# Mutating a minibinder against an eL8/eL30/eS12/Gadd45 domain protein

The target is a ribosomal protein eL8/eL30/eS12/Gadd45 domain-containing protein from Gemmatimonadota.

Target sequence: MIGMDAAQQRKLVGLIGLGVRGRGAIIGVQQVREAARRGKLHLAIAAPDASSNSLEKVLPLLHARGITVVAGPSAVELGSAAGREATAVIGIVDKGLAKGIRALSLGPMPDTRRDGEELG

Starting minibinder: SEEEEKKEEQEEEKREHLAHFRTVGKQIIALLESGDTSPAAQAQLAFNIKNYGTLMRQFEARMAAYAAAQ

Backbone model:
């Protein structure tokens, strides 16, 4: 079984911890559903080993709302990143944090803007 | 009524699952077309494929049950 690569996992775990401490992240299926309905979520992270029942409660709603969902580490590791027990999903309410996580994980980013910005 | 509420919930559930399948299907195709074989891309592809298939089978079963009840 192919798992998440260790470097990616470390960076993602760090960003999640930062988000939880800064109140930029929401933990758990019910809280994520509520935040999605209120338009507060910019991204979600789902554990690949979460139960199909848990994923069915969140993935359709998140996708109907246009919220990007990235594959995270296992539910145990995702929960541990948040200082919690095993967790199926974490939602990101902070825009900057969501942008950082998207760039790390997937991310058809438009173009690379390094030194020279076109809007000058 | 309760019957109208139940129908509305079923229709919302259908819309949500259709949005899910469209989104994940597009992501699978985009990943395959990109040729990106990095571990991160492979993990995302595997996650998307699993969730597409699993939730599709659950949704098909639910729709068949709705049809049988009518």
């Amino acid at each position: 079984m192919i798992g998440m690569d260790a470097a990616q996992q470390r960076k993602l775990v760090g960003l999640i911890g930062l988000g939880v401490r800064g109140r930029g992240a929401i933990i758990g299926v019910q809280q994520v559903r509520e935040a999605a309905r209120r338009g507060k979520l910019h991204l979600a992270i789902a554990a690949p080993d979460a139960s199909s029942n848990s994923l069915e409660k969140v993935l359709p709603l998140l996708h109907a709302r246009g919220i990007t969902v990235v594959a995270g580490p296992s539910a145990v590791e995702l929960g541990s990143a948040a200082g919690r027990e095993a967790t199926a999903v974490i939602g990101i309410v902070d825009k900057g944090l969501a942008k950082g996580i998207r760039a790390l994980s997937l991310g058809p980013m438009p173009d690379t803007r390094r030194d020279g910005e076109e809007l000058g | 009524s309760e019957e109208e509420e139940k129908k509305e919930e079923q229709e919302e559930e259908k819309r949500e699952h259709l949005a899910h399948f469209r989104t994940v299907g597009k992501q699978i195709i985009a990943l395959l077309e990109s040729g990106d074989t990095s571990p991160a891309a492979q993990a995302q592809l595997a996650f998307n494929i699993k969730n597409y298939g699993t939730l599709m089978r659950q949704f098909e079963a639910r729709m068949a049950a709705y049809a049988a009840a009518q």

Every structure and every effect on binding described here comes from computation, not from experiment.

## 1. Glutamine 58 to arginine

Changing glutamine 58 to arginine, in the binder's second helix, makes predicted binding much stronger. The glutamine simply rests against the target's Glu56. Arginine keeps that contact, adds a salt bridge to it and reaches the target's Ser52. A long, positive side chain beside an acidic residue probably explains the gain. This mutant becomes the working design.

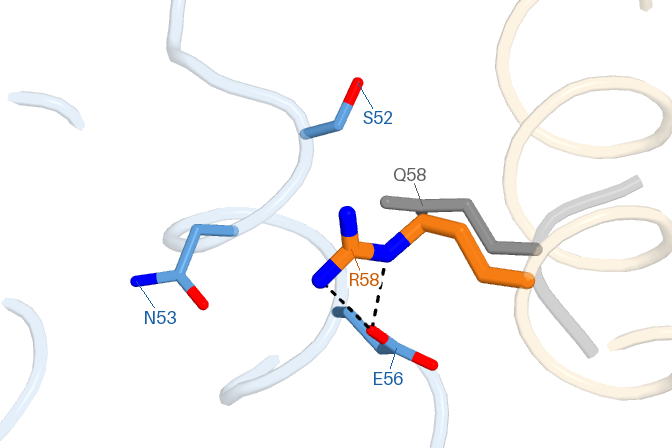
Glutamine 58 (old side chain, gray) to arginine (new, orange), with the target's Ser52, Asn53 and Glu56 in blue. Throughout, dashed lines are the polar contacts of just the one model drawn; the text counts only contacts that most of the models share.

## 2. Alanine 41 to glutamine, phenylalanine 47 to isoleucine

With alanine 41 changed to glutamine and phenylalanine 47 to isoleucine, computed binding drops sharply. Both sit in the second helix. Ala41 has no steady partner, whereas Phe47 lies against the target's Ala46, Pro48 and Ala71. The mutant cannot be placed reliably on the target. Losing the ring is the likelier cause, though this pair cannot show that.

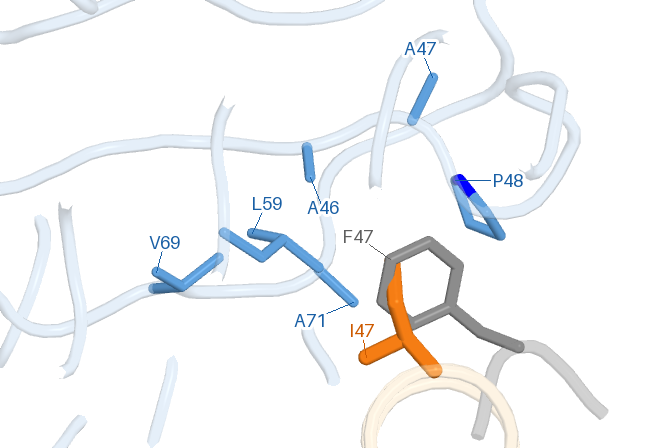
Phenylalanine 47 to isoleucine, near the target's Ala46, Pro48 and Ala71.

## 3. Phenylalanine 47 to leucine

Phenylalanine 47 to leucine, made alone, scores far below the working design. No trustworthy binding arrangement emerges. Leucine is also hydrophobic, so this patch of small, nonpolar target residues seems to need something more, perhaps the reach and flat face of a ring.

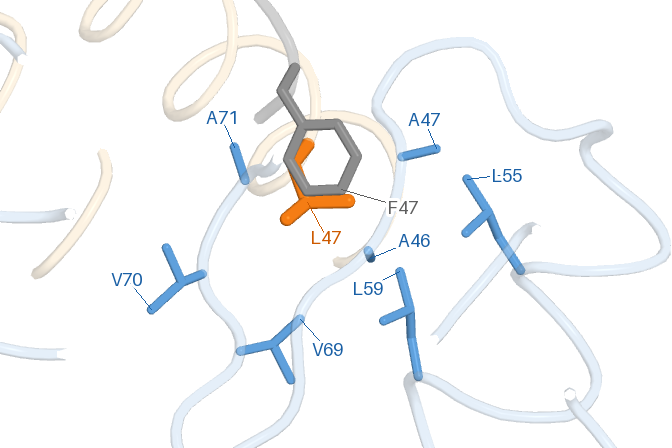
Phenylalanine 47 to leucine, with the target's Ala46, Leu59 and Ala71.

## 4. Alanine 19 to valine

Mutating alanine 19 to valine in the first helix leaves predicted binding essentially unchanged. Either side chain touches the target's Ala64, and the extra carbons find no new partner. The working design keeps alanine.

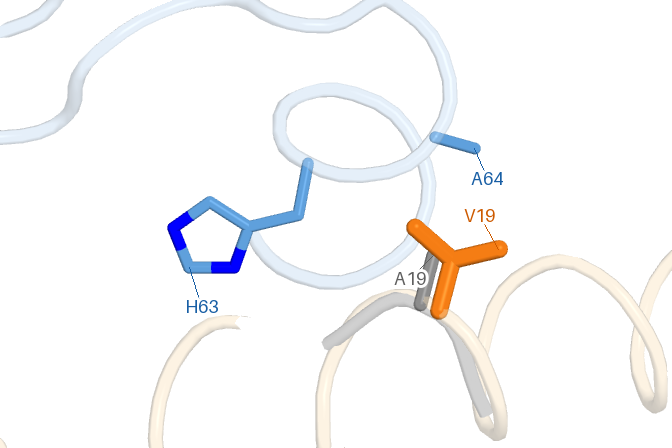
Alanine 19 to valine, beside the target's His63 and Ala64.

## 5. Glutamine 44 to methionine

Glutamine 44 to methionine, in the second helix, is strongly disfavored by the calculation. Gln44 hydrogen-bonds to the backbone of Ala71, in a target strand, and leans on the target's Leu106. Methionine is similar in size but lacks the amide for that bond, which may be why the modelled complex becomes uncertain.

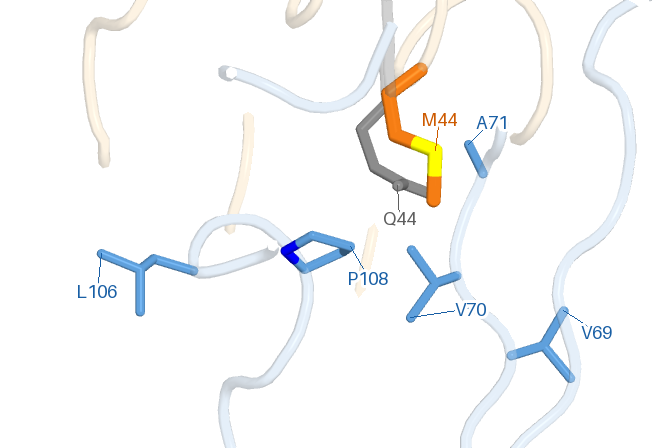
Glutamine 44 to methionine, near the target's Val69, Ala71 and Leu106.

## 6. Histidine 20 to threonine, leucine 55 to lysine

Combining histidine 20 to threonine with leucine 55 to lysine greatly reduces predicted binding. His20, in the first helix, touches the target's Leu59 and Pro60 and hydrogen-bonds to its His63. The binder's Leu55, in the second, meets the target's Glu56, Leu59 and Pro60. The mutant has no dependable placement. Threonine may be too short, or lysine's charge may sit poorly against a largely nonpolar surface.

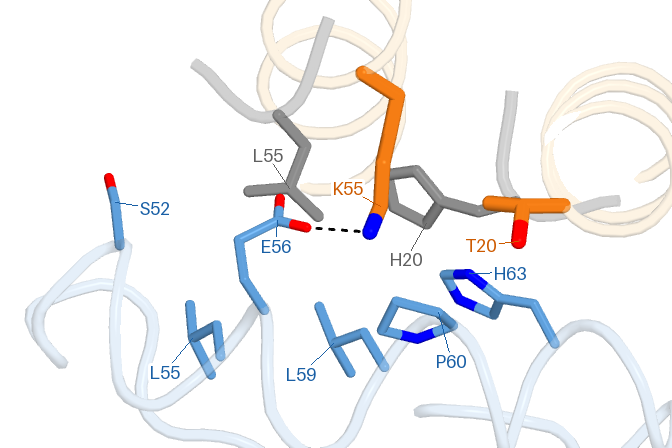
Leucine 55 to lysine and histidine 20 to threonine, with the target's Glu56, Leu59, Pro60 and His63.

## 7. Glutamate 16 to tryptophan

When glutamate 16 in the first helix becomes tryptophan, the mutant scores far below the working design. Despite its charge, Glu16 lies along the target's nonpolar Pro60, Leu61 and Ala64. Tryptophan might look a better match, yet it yields no convincing complex. Its rigid bulk may not fit where a flexible chain does.

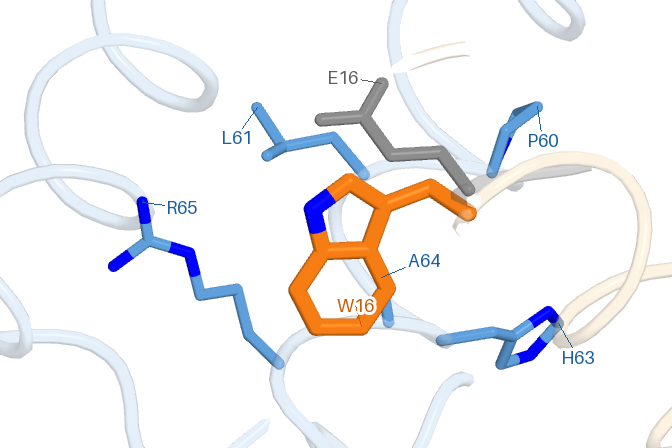
Glutamate 16 to tryptophan, laid onto the earlier design's pose by the target's Pro60, Leu61 and Ala64.

## 8. Threonine 23 to asparagine, phenylalanine 47 to leucine

Threonine 23 to asparagine, together with phenylalanine 47 to leucine, sends computed binding far down. Thr23, in the first helix, touches the target's His63, and the mutant's position on the target is unresolved. Leucine 47 does this much alone, so all we learn about asparagine is that it offers no rescue.

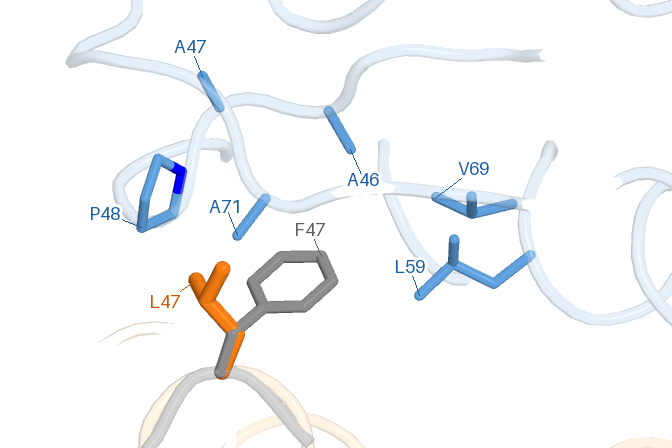
Phenylalanine 47 to leucine, laid onto the earlier design's pose near the target's Ala46, Pro48 and Ala71.

## 9. Leucine 55 to tyrosine

Changing the binder's leucine 55 to tyrosine makes predicted binding much weaker. Leucine nestles against the target's Glu56, Leu59 and Pro60, but tyrosine only grazes Glu56. Other links to the target go too: His17 loses its hydrogen bond to Glu56, Gln44 leaves Leu106, and Arg58 leaves Ser52. The ring appears to be the wrong shape here, loosening the surrounding interface.

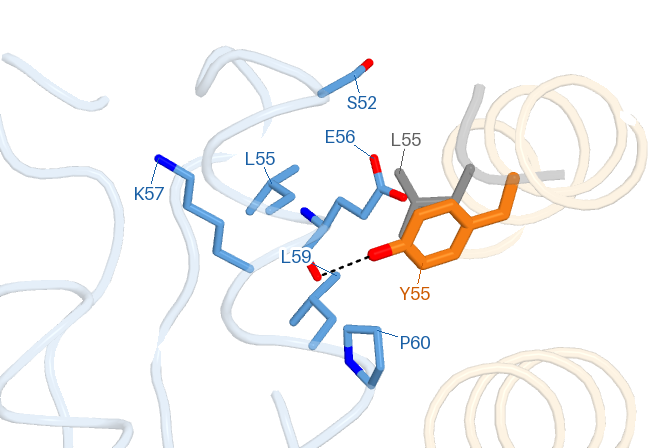
Leucine 55 to tyrosine, facing the target's Glu56, Leu59 and Pro60.

## 10. Histidine 20 to leucine, leucine 31 to isoleucine

Histidine 20 to leucine plus leucine 31 to isoleucine, both in the first helix, improves predicted binding. Leu20 gives up the hydrogen bond to the target's His63 but still touches it, along with Leu59 and Pro60. The binder's Val24 now meets His63 and its Gln44 gains a hydrogen bond to the target's Val69 backbone, while its Leu55 slips off Pro60.

Position 31 has no steady target contact either way. A more hydrophobic residue at 20 is therefore a plausible cause, though neither mutation is tested alone. Both enter the working design.

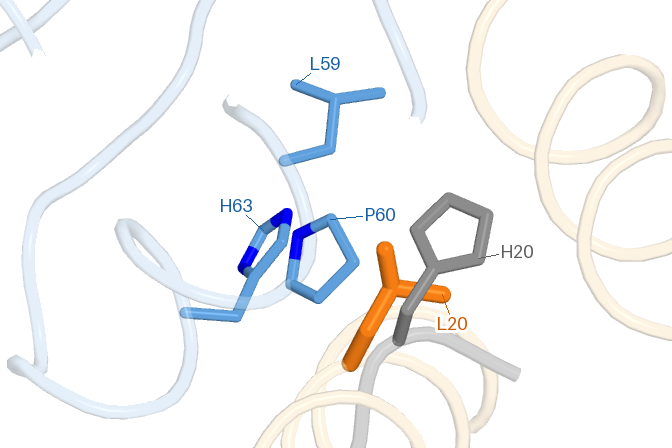
Histidine 20 to leucine, against the target's Leu59, Pro60 and His63.

## 11. Glutamate 16 to phenylalanine, alanine 40 to glutamine

Pairing glutamate 16 to phenylalanine with alanine 40 to glutamine is heavily disfavored by the calculation. Ala40, in the second helix, only brushes the target's Gln8 and Ser105, while Glu16 covers its Pro60, Leu61 and Ala64. No reliable complex forms in the model. This echoes tryptophan at 16, but crowding by the larger residue at 40 could also contribute.

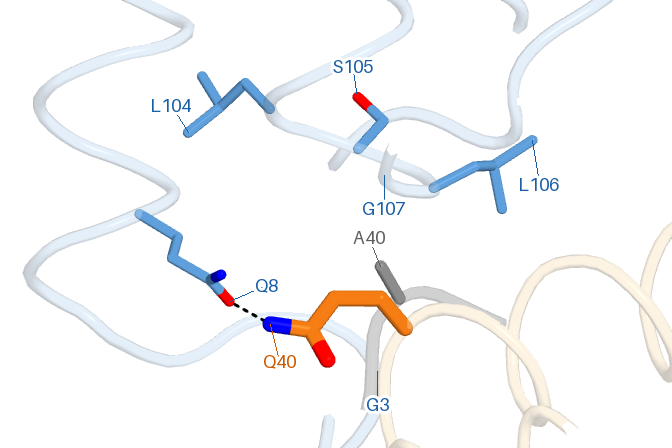
Alanine 40 to glutamine, near the target's Gln8 and Ser105.

## 12. Glutamine 44 to aspartate

Computed binding falls steeply with glutamine 44 to aspartate. In the working design, Gln44 hydrogen-bonds to the backbone of the target's Val69 and Ala71 and touches its Val70 and Leu106. Aspartate is shorter, charged and unable to donate a hydrogen bond, and the mutant finds no clear position. As with methionine, the missing amide seems to matter.

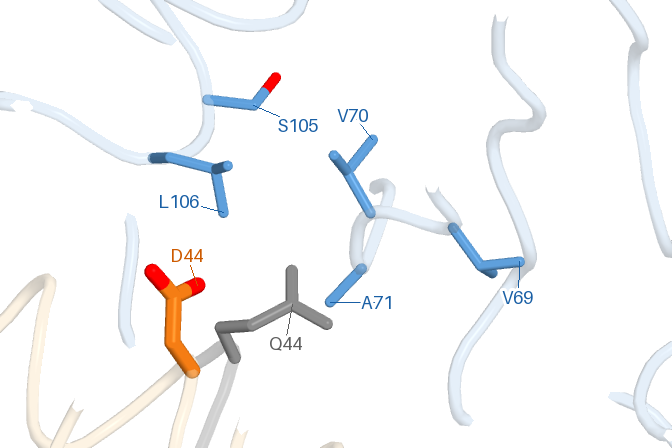
Glutamine 44 to aspartate, laid onto the earlier design's pose beside the target's Val69, Val70 and Ala71.

## 13. Glutamate 12 to arginine, arginine 58 to leucine

The mutant carrying glutamate 12 to arginine and arginine 58 to leucine has much weaker predicted binding. Glu12, in the first helix, makes no steady target contact, while Arg58 forms a salt bridge with the target's Glu56. Leucine cannot supply that charge, and the binder's placement becomes doubtful. This agrees with mutant 1, although an effect of Arg12 cannot be excluded.

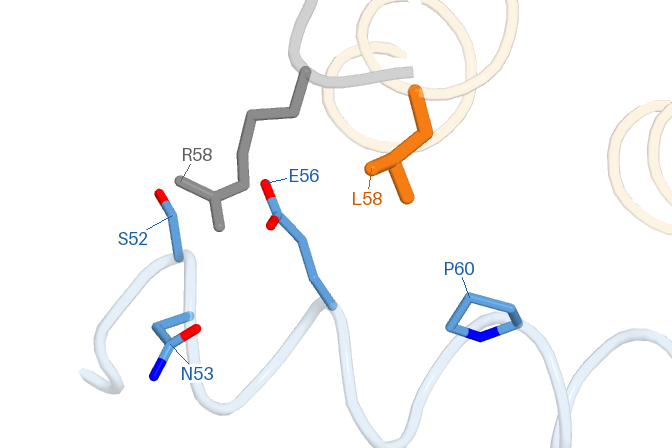
Arginine 58 to leucine, with the target's Ser52, Asn53 and Glu56.

## 14. Glutamate 16 to proline, glutamine 44 to lysine

Glutamate 16 to proline with glutamine 44 to lysine scores far below the working design. The calculation offers no credible arrangement, and either mutation could be responsible. Proline tends to break a helix, here just where it meets the target's Pro60, Leu61 and Ala64. Lysine can donate hydrogen bonds to the target's strand but, unlike glutamine, cannot also accept them.

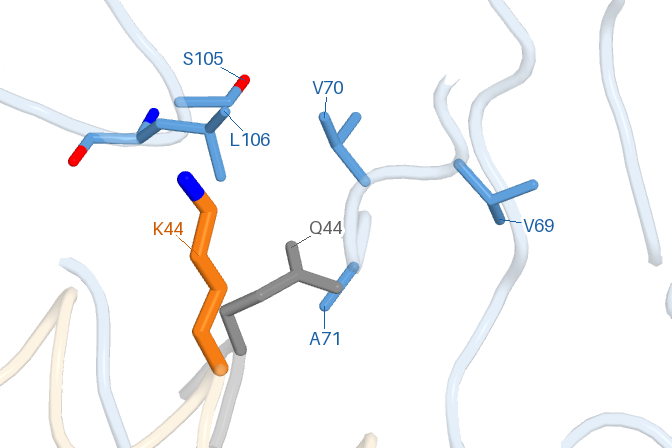
Glutamine 44 to lysine, laid onto the earlier design's pose by the target's Val69, Val70 and Ala71.

## 15. Threonine 37 to lysine, threonine 54 to isoleucine

Mutating threonine 37 to lysine and threonine 54 to isoleucine reduces predicted binding by a wide margin. Position 37, in the binder's loop, has no steady partner before or after. Thr54, in the second helix, just skims the target's Ser52, whereas Ile54 sits against its Leu59 and Pro60 and the whole binder shifts. The new hydrophobic contact may come at the cost of the original fit.

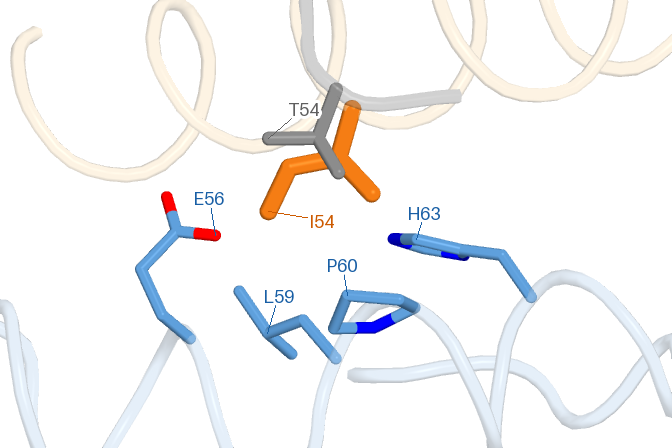
Threonine 54 to isoleucine, with the old binder laid onto the new pose near the target's Leu59 and Pro60.

## 16. Leucine 55 to isoleucine

Swapping the binder's leucine 55 to isoleucine lowers computed binding greatly. Isoleucine keeps the contacts with the target's Glu56 and Leu59 and even adds the target's own Leu55. Elsewhere, the binder's Val24 parts from His63 and its Gln44 from Val70. These changes hardly explain so large a drop, though branching next to the backbone may alter how the helix sits.

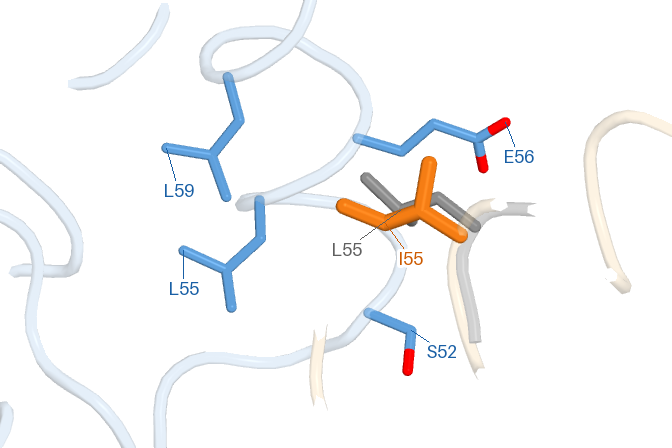
Leucine 55 to isoleucine, with the target's Leu55, Glu56 and Leu59.

## 17. Arginine 58 to tyrosine, arginine 62 to tyrosine

With arginine 58 to tyrosine and arginine 62 to tyrosine, predicted binding is far weaker. Both arginines, in the second helix, form salt bridges with the target's Glu56. Tyr58 scarcely reaches it, and Tyr62 has no steady partner.

The binder shifts: Gln44 trades the target's Val69 and Val70 for Met1, Val24 leaves the target's His63, and His17 settles against Glu56. The charge pairs probably help hold the binder in place, but their separate shares are unknown.

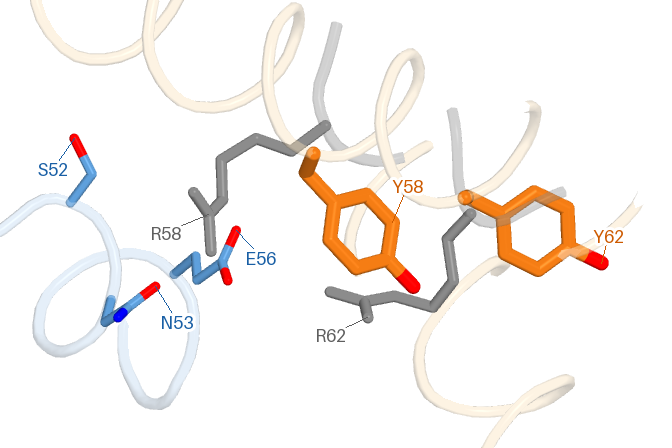
Arginines 58 and 62 to tyrosine, near the target's Ser52, Asn53 and Glu56.

## 18. Leucine 20 to tyrosine

Leucine 20 to tyrosine is favored by the calculation. Tyrosine touches the same target residues, Leu59, Pro60 and His63, while the binder's Leu55 regains Pro60 and its Gln44 closes in on the target's Ala71. The broad ring may cover this stretch of target helix more fully and seat the binder better. Tyr20 joins the working design.

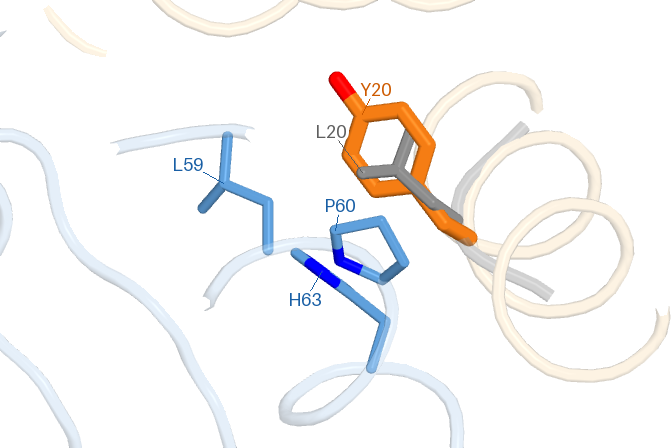
Leucine 20 to tyrosine, against the target's Leu59, Pro60 and His63.

## 19. Phenylalanine 47 to methionine

Replacing phenylalanine 47 with methionine makes computed binding go down. In the working design the ring spans the target's Ala46, Pro48, Leu55, Leu59 and Ala71. Methionine keeps Ala46, Pro48 and Ala71 but misses the leucines. The binder's Leu55 picks up the target's Leu55, while His17 loses its hydrogen bond to the target's Glu56. A slim chain apparently fills this site less well than a ring.

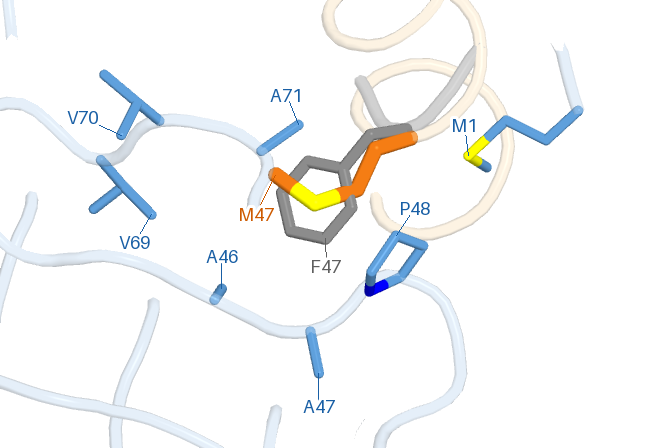
Phenylalanine 47 to methionine, with the target's Ala46, Pro48 and Ala71.

## What this target wants

The best design is mutant 18, which carries Tyr20, Ile31 and Arg58. Its modelled interface is confident, and its predicted binding is far stronger than at the start.

Final minibinder: SEEEEKKEEQEEEKREHLAYFRTVGKQIIAILESGDTSPAAQAQLAFNIKNYGTLMRRFEARMAAYAAAQ

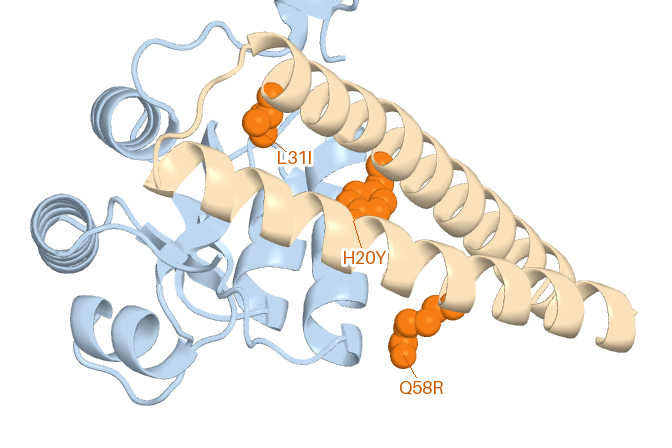
The final complex, with the target pale blue, the binder pale orange and the side chains that differ from the start as orange spheres.

The predictions favor positive charge beside the target's Glu56, supplied by the binder's Arg58 and Arg62. Over the target's Leu59, Pro60 and His63, they favor a large, mostly hydrophobic residue at binder position 20, with tyrosine the best of those tried.

They also favor keeping three residues in the binder's second helix: Gln44, whose amide bonds to the target's strand backbone; Phe47, whose ring spans the nonpolar patch between that strand and the target's helix; and Leu55, which fits against that helix. Even similar replacements lower computed binding at these positions. Glu16 is best left alone too, although only tryptophan is tested there by itself, while position 19 tolerates alanine or valine.

The calculations argue against removing the arginines, trading the ring at 47 for an aliphatic chain, or putting bulky aromatics at 16 or 55. Extra hydrophobic contact is no guarantee of a predicted gain, especially when the rest of the interface shifts to make room for it.